Ranking minibinder variants against a halobacterial truncated hemoglobin

A tyrosine on one of the target's helices is the landmark of this site, since both helices of the starting 66-residue minibinder lean on it. The target is a group 1 truncated hemoglobin from Halobacteria.

Target sequence: MASQSIFERIGGRDAVDAVVSDFYDRVLDDPVLEPYFEATDMDQLRSHQAQFISAVAGGPVDYDGDDMQTAHEGMGITEDAFANVATHLEAALRENGVPDDDVEAILTEVAAMEDDIVEA

Starting binder: PPPPAVVQADFIMRFLNVMFRVLRERLAAGGTPEDAEESDRILRELAQEAYEALYRRLAERARRRQ

All structures here are predicted, and each outcome comes from comparing computed interfaces, with nothing measured. Every mutant is made from and judged against the template, meaning the best binder so far.

The first mutant is Val7Thr/Ala59Gly. Val7, in binder helix 1, only grazes target Asp41, and Ala59, in helix 2, grazes target Met42. The mutant ranks about level and is not kept. Thr7 reaches target Met75 while Gly59 stays marginal, so neither original side chain seems to contribute much.

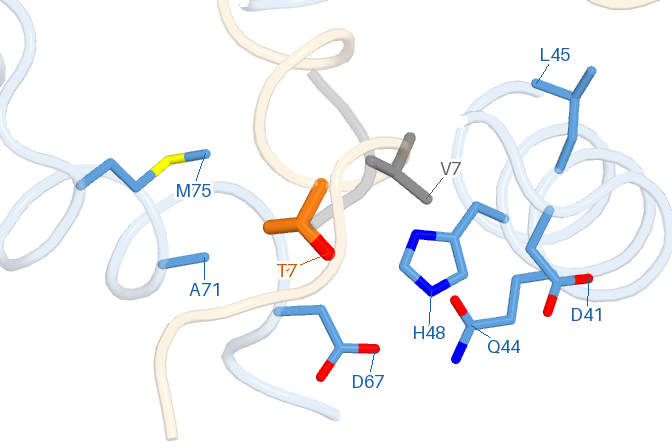
Val7Thr near target Asp41 and Met75, with the old side chain gray, the new one orange and target residues blue. Here and below, any dashes link polar atoms that lie close in one sampled model; the discussion ignores those that don't recur across predictions.

Ile12Lys/Phe15Val changes the middle of helix 1, where Ile12 lies against target Phe23, Tyr24, Val27, Phe37 and Val85, and Phe15 against a patch including target Phe82, Val85 and Met113. It ranks lower and is dropped. Lys12 keeps only target Phe37, and Val15 touches target Val85 and Leu89. Putting a charge among nonpolar side chains is a likely cost, though this pair cannot separate the two mutations.

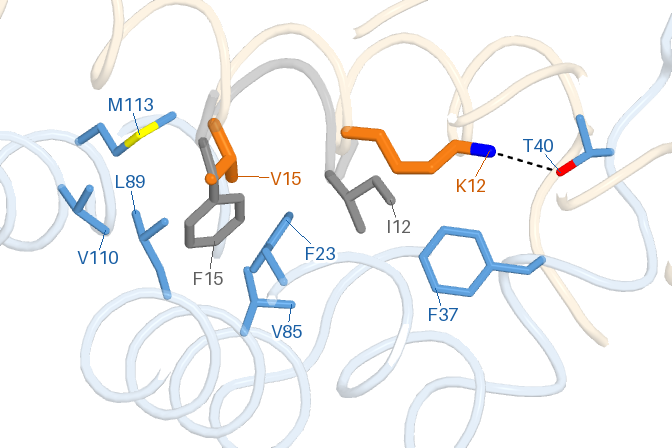
Ile12Lys/Phe15Val among target Phe23, Phe37, Val85 and Leu89.

In Ala9Ser/Arg14Asn, the original alanine touches target Phe37 and hydrogen bonds through its backbone to target Thr40, while the arginine rests on target Tyr63 and Ile117. Predicted binding hardly moves, and the template stays. Ser9 retains only target Phe37, and Asn14 meets target Tyr63 and Met113, suggesting some tolerance at both positions.

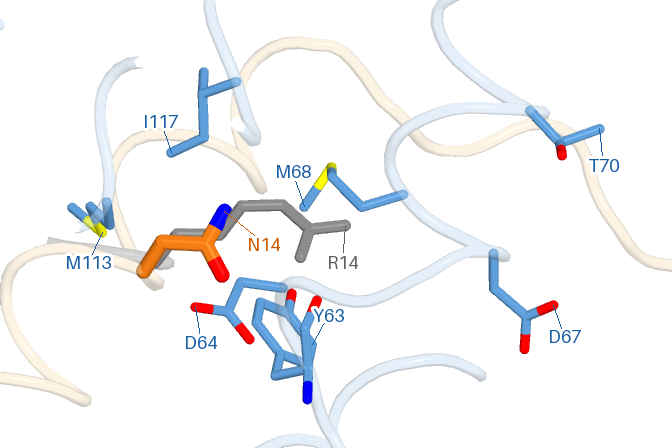
Arg14Asn beside target Tyr63, Met113 and Ile117.

Pro4Thr/Leu27Phe alters both ends of helix 1. Pro4 brushes target Ala39 and Gly76, and Leu27 covers target Ser5, Ile6 and Phe7. The ranking is much the same, so neither mutation carries forward. Thr4 has no lasting contact, and Phe27 shifts to target Ile10, perhaps trading one nonpolar contact for another.

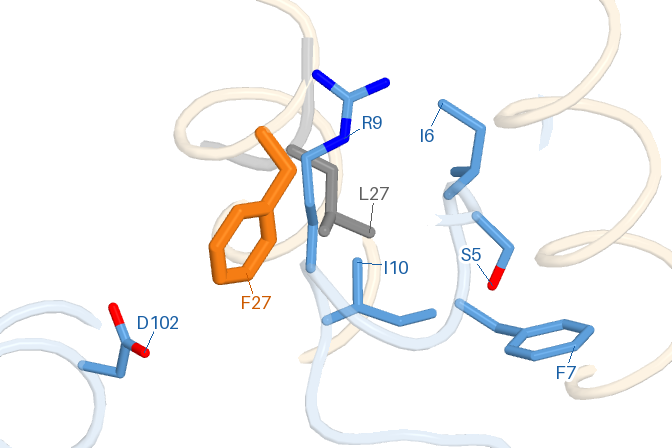
Leu27Phe near target Ile6, Phe7 and Ile10.

Gln8Arg/Arg65Asp replaces a glutamine lying on target Tyr36 and an arginine that forms a salt bridge with target Glu38. By the model, it is about as likely to bind as the template, which stays. Arg8 turns to target His48 and Asp65 loses contact. Either that salt bridge is worth little or new packing elsewhere offsets its loss.

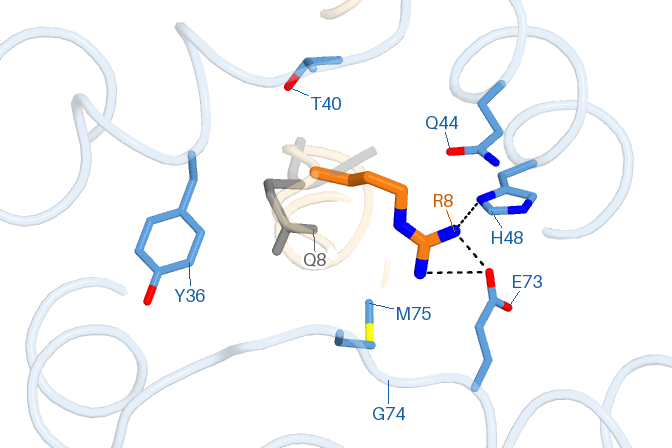
Gln8Arg with target Tyr36, Gln44 and His48.

Gln8Met/Asp35Glu takes the same glutamine off target Tyr36 and lengthens a helix 2 aspartate that has no stable partner. This mutant ranks higher and becomes the template. Met8 nestles among target Leu33, Tyr36 and Phe37, and Glu35 touches target Ile6. The binder also shifts, gaining a backbone hydrogen bond between its Ala5 and target Tyr36. Flexible, nonpolar methionine plausibly suits this aromatic patch, but the credit belongs to the pair.

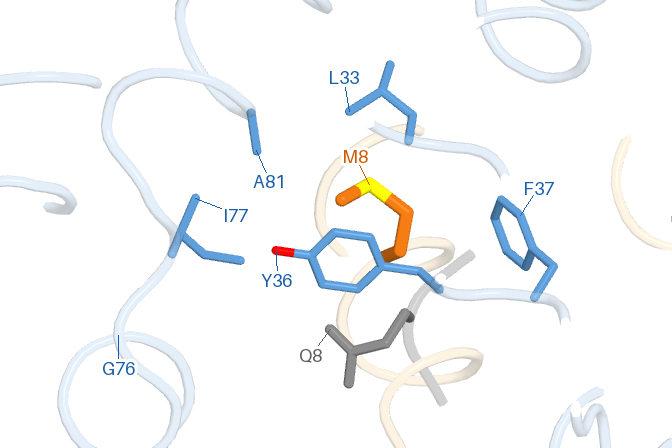
Gln8Met beside target Leu33, Tyr36 and Phe37.

Leu23Glu/Leu46Val changes a leucine in each helix: Leu23 contacts target Ile10 and Ile106, and Leu46 contacts target Phe7, Arg13 and Val16. The pair is predicted to impair binding severely and is discarded. Glu23 merely skims target Ile6, and Val46 no longer reaches target Phe7. A carboxylate probably fits poorly between isoleucines, and valine, shorter and less comfortable in a helix, may add to the cost.

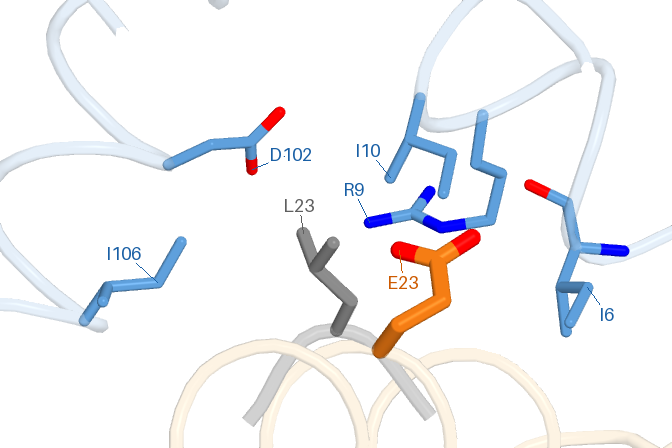
Leu23Glu near target Ile6, Ile10 and Ile106.

Next is Arg14Phe/Leu46Met. Arg14 now lies on target Tyr63, Met68 and His72, with Leu46 still on target Phe7, Arg13 and Val16. It comes out roughly even, leaving the template in place. Phe14 spreads over a surface including target Tyr63, Met68, Met113 and Ile117, without evident benefit. Met46 loses target Phe7 just as valine did, so that loss alone is unlikely to explain the previous mutant.

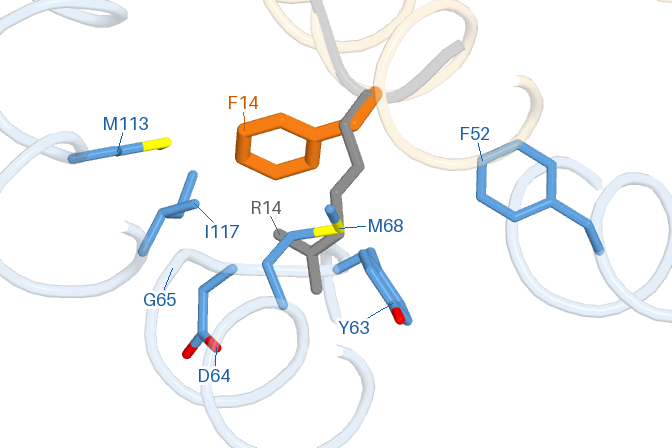
Arg14Phe among target Tyr63, Met68, Met113 and Ile117.

Pro3Phe/Ala50Val enlarges a loop proline that skirts target Gln44 and a helix 2 alanine that touches target Val20 and hydrogen bonds through its backbone to target Tyr24. The model finds it less likely to bind, and it is set aside. Val50 keeps the same partners. Phe3 reaches target Tyr36, Met75 and Gly76, but binder Pro4 and Ala5 lose their hold on that tyrosine. Either this rearrangement or crowding at position 50 could be responsible.

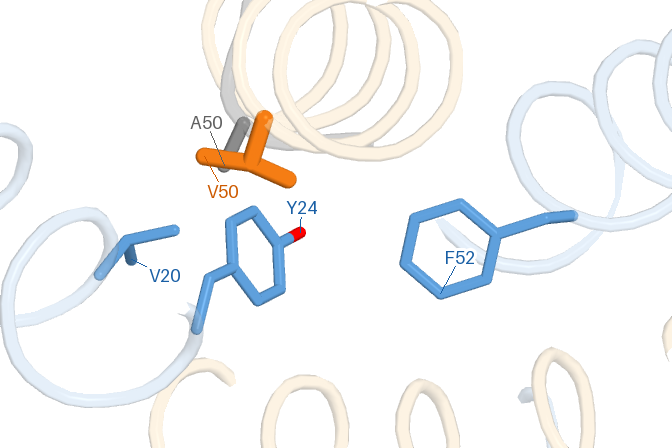
Ala50Val with target Val20, Tyr24 and Phe52.

Pro2Leu/Asn17Gln involves a proline resting on target Met75 and an asparagine in faint contact with target Phe52, Val56, Val61 and Tyr63. No real change in rank follows, and the template stands. The longer Gln17 settles against target Phe52 and Val56, while Leu2 only grazes target Ala71, so gains and losses may cancel.

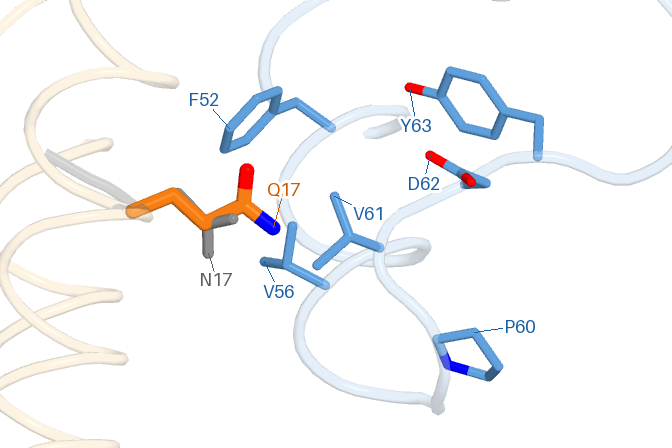
Asn17Gln near target Phe52, Val56 and Tyr63.

Ile12Val/Leu43Arg trims the isoleucine facing target Phe23, Tyr24, Val27 and Phe37, and replaces a helix 2 leucine on target Phe7. It ranks alongside the template and is not adopted. Val12 still holds target Phe23 and Tyr24, which lysine did not, and Arg43 hydrogen bonds to the backbone of target Val56. Position 12 appears to accept a smaller side chain that stays nonpolar.

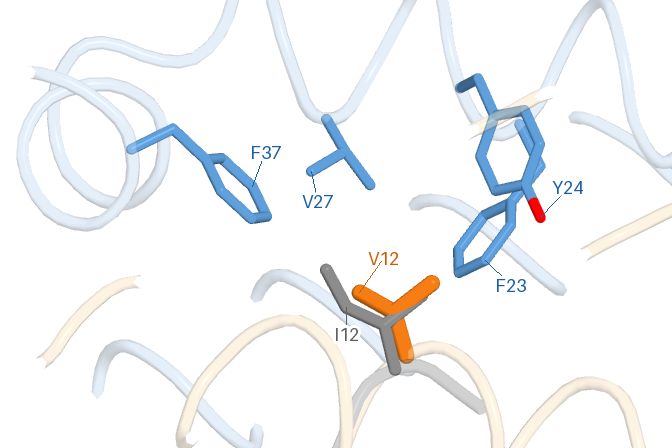
Ile12Val among target Phe23, Tyr24, Val27 and Phe37.

Phe15Val/Gly30Arg removes the ring from a pocket lined by target Phe82, Val85, Ala86, Leu89, Val110 and Met113, and replaces a glycine with no regular contact. The pair is predicted to improve binding and is the new template. Val15 touches target Val85 and Met113, while Arg30 sits near the like charge of target Arg9. These contacts do not explain the gain. Since Phe15Val is acceptable here, Ile12Lys looks the likelier culprit earlier, although the template has changed in between.

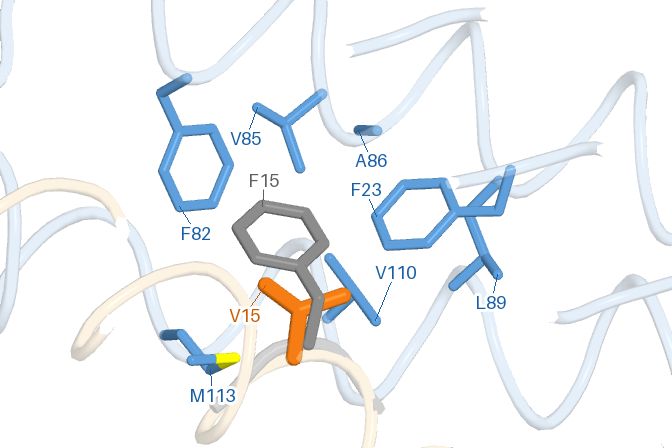
Phe15Val with target Phe82, Val85, Val110 and Met113.

In Val6Glu/Leu43Ala, the valine starts against target Gln44 and His48, and the leucine against target Phe7. The mutant ranks far lower and is rejected. Glu6 keeps only target Gln44, Ala43 has no dependable contact, and the backbone bond from binder Ala5 to target Tyr36 disappears. Both mutations may matter: the start of helix 1 is disturbed, and alanine, unlike arginine at 43, finds no substitute interaction.

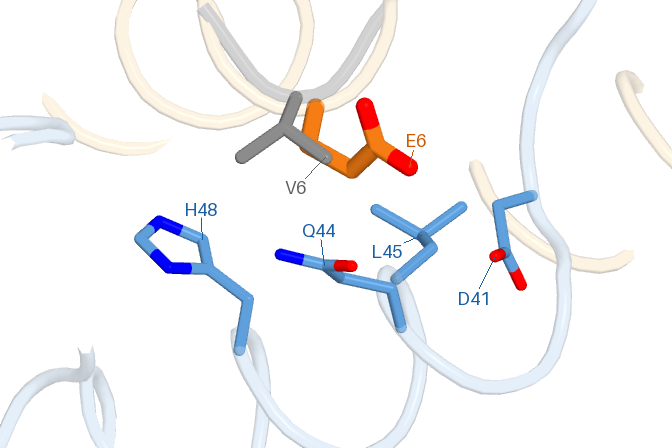
Val6Glu beside target Gln44, Leu45 and His48.

Pro2Met/Ala62Glu changes a proline that has no settled partner in this template and an alanine touching target Met42. By the model, this mutant is more likely to bind, and it takes over as template. Met2 lies against target His48 and Met75. Glu62 keeps target Met42 and adds a hydrogen bond to the backbone of target Thr40. Longer side chains may secure both ends of the binder, though their shares are unknown.

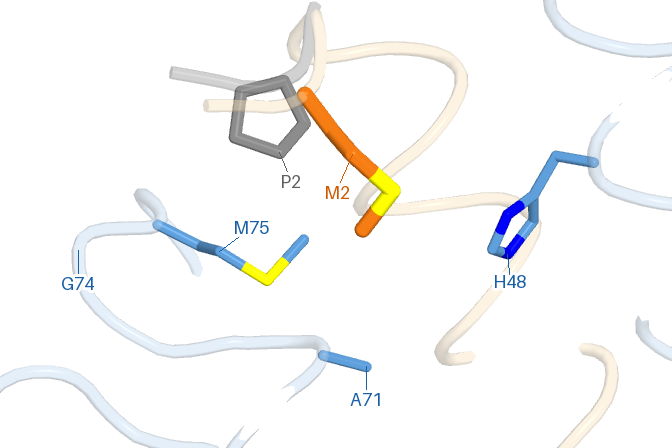
Pro2Met near target His48 and Met75.

Val7Trp/Leu46Ile swaps a valine now on target Met75 and Ile77 and the leucine on target Arg13 and Val16. It is predicted to impair binding, so the template stays. Trp7 touches target Met75 and Gly76, and both it and binder Met8 lose target Ile77. Ile46 keeps the leucine's partners. The indole may be too bulky, or beta branching at 46 may be unfavorable.

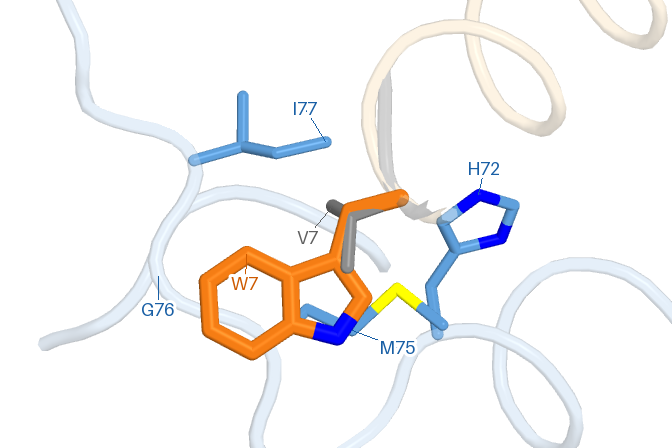
Val7Trp with target Met75, Gly76 and Ile77.

Asp10Ser/Leu46Asp replaces a helix 1 aspartate hydrogen bonded to target His48 and His72, along with the same leucine on target Arg13 and Val16. It ranks lower and is not kept. Ser10 loses both histidines. Asp46 forms a salt bridge with target Arg13, but gives up target Val16 and approaches the negative target Asp17. The new ion pair apparently cannot repay the lost hydrogen bonds and packing.

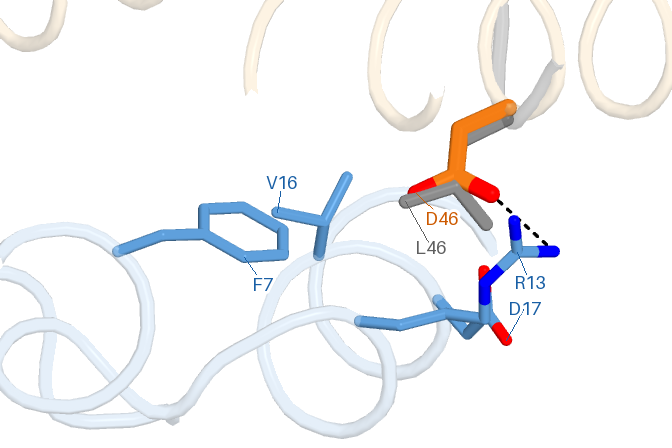
Leu46Asp near target Arg13, Val16 and Asp17.

The best design overall carries Pro2Met/Gln8Met/Phe15Val/Gly30Arg/Asp35Glu/Ala62Glu. It ranks far higher than the start, and its interface is predicted with confidence.

Final binder: PMPPAVVMADFIMRVLNVMFRVLRERLAARGTPEEAEESDRILRELAQEAYEALYRRLAERERRRQ

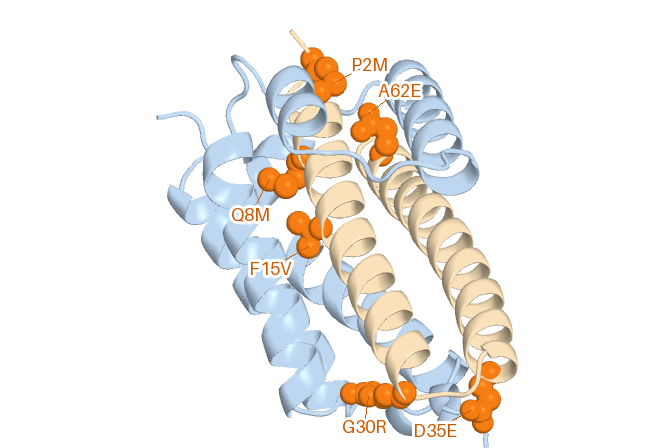
The final complex, with the target pale blue, the binder pale orange and side chains that differ from the start as orange spheres.

For this target, the predictions favor a largely nonpolar face on helix 1: methionine at 8 against target Tyr36 and Phe37, isoleucine or valine at 12 against target Phe23 and Tyr24, and leucine at 23 between target Ile10 and Ile106. Valine suffices at 15. On helix 2 they favor leucine or methionine at 46 over target Val16, and alanine at 50 beside target Tyr24, the landmark tyrosine. Polar contacts complete the modelled interface, with binder Asp10 bridging target His48 and His72, binder Arg26 and Arg30 pairing with target Asp102, binder Arg57 with target Asp25, and binder Glu62 reaching the backbone of target Thr40.

Because the mutations came in pairs, what to avoid is an inference. The predictions disfavor charges at binder positions 6, 12, 23 and 46, large aromatics at 3 and 7, beta branching at 46 and 50, and side chains too short to reach their partners at 10 and 43.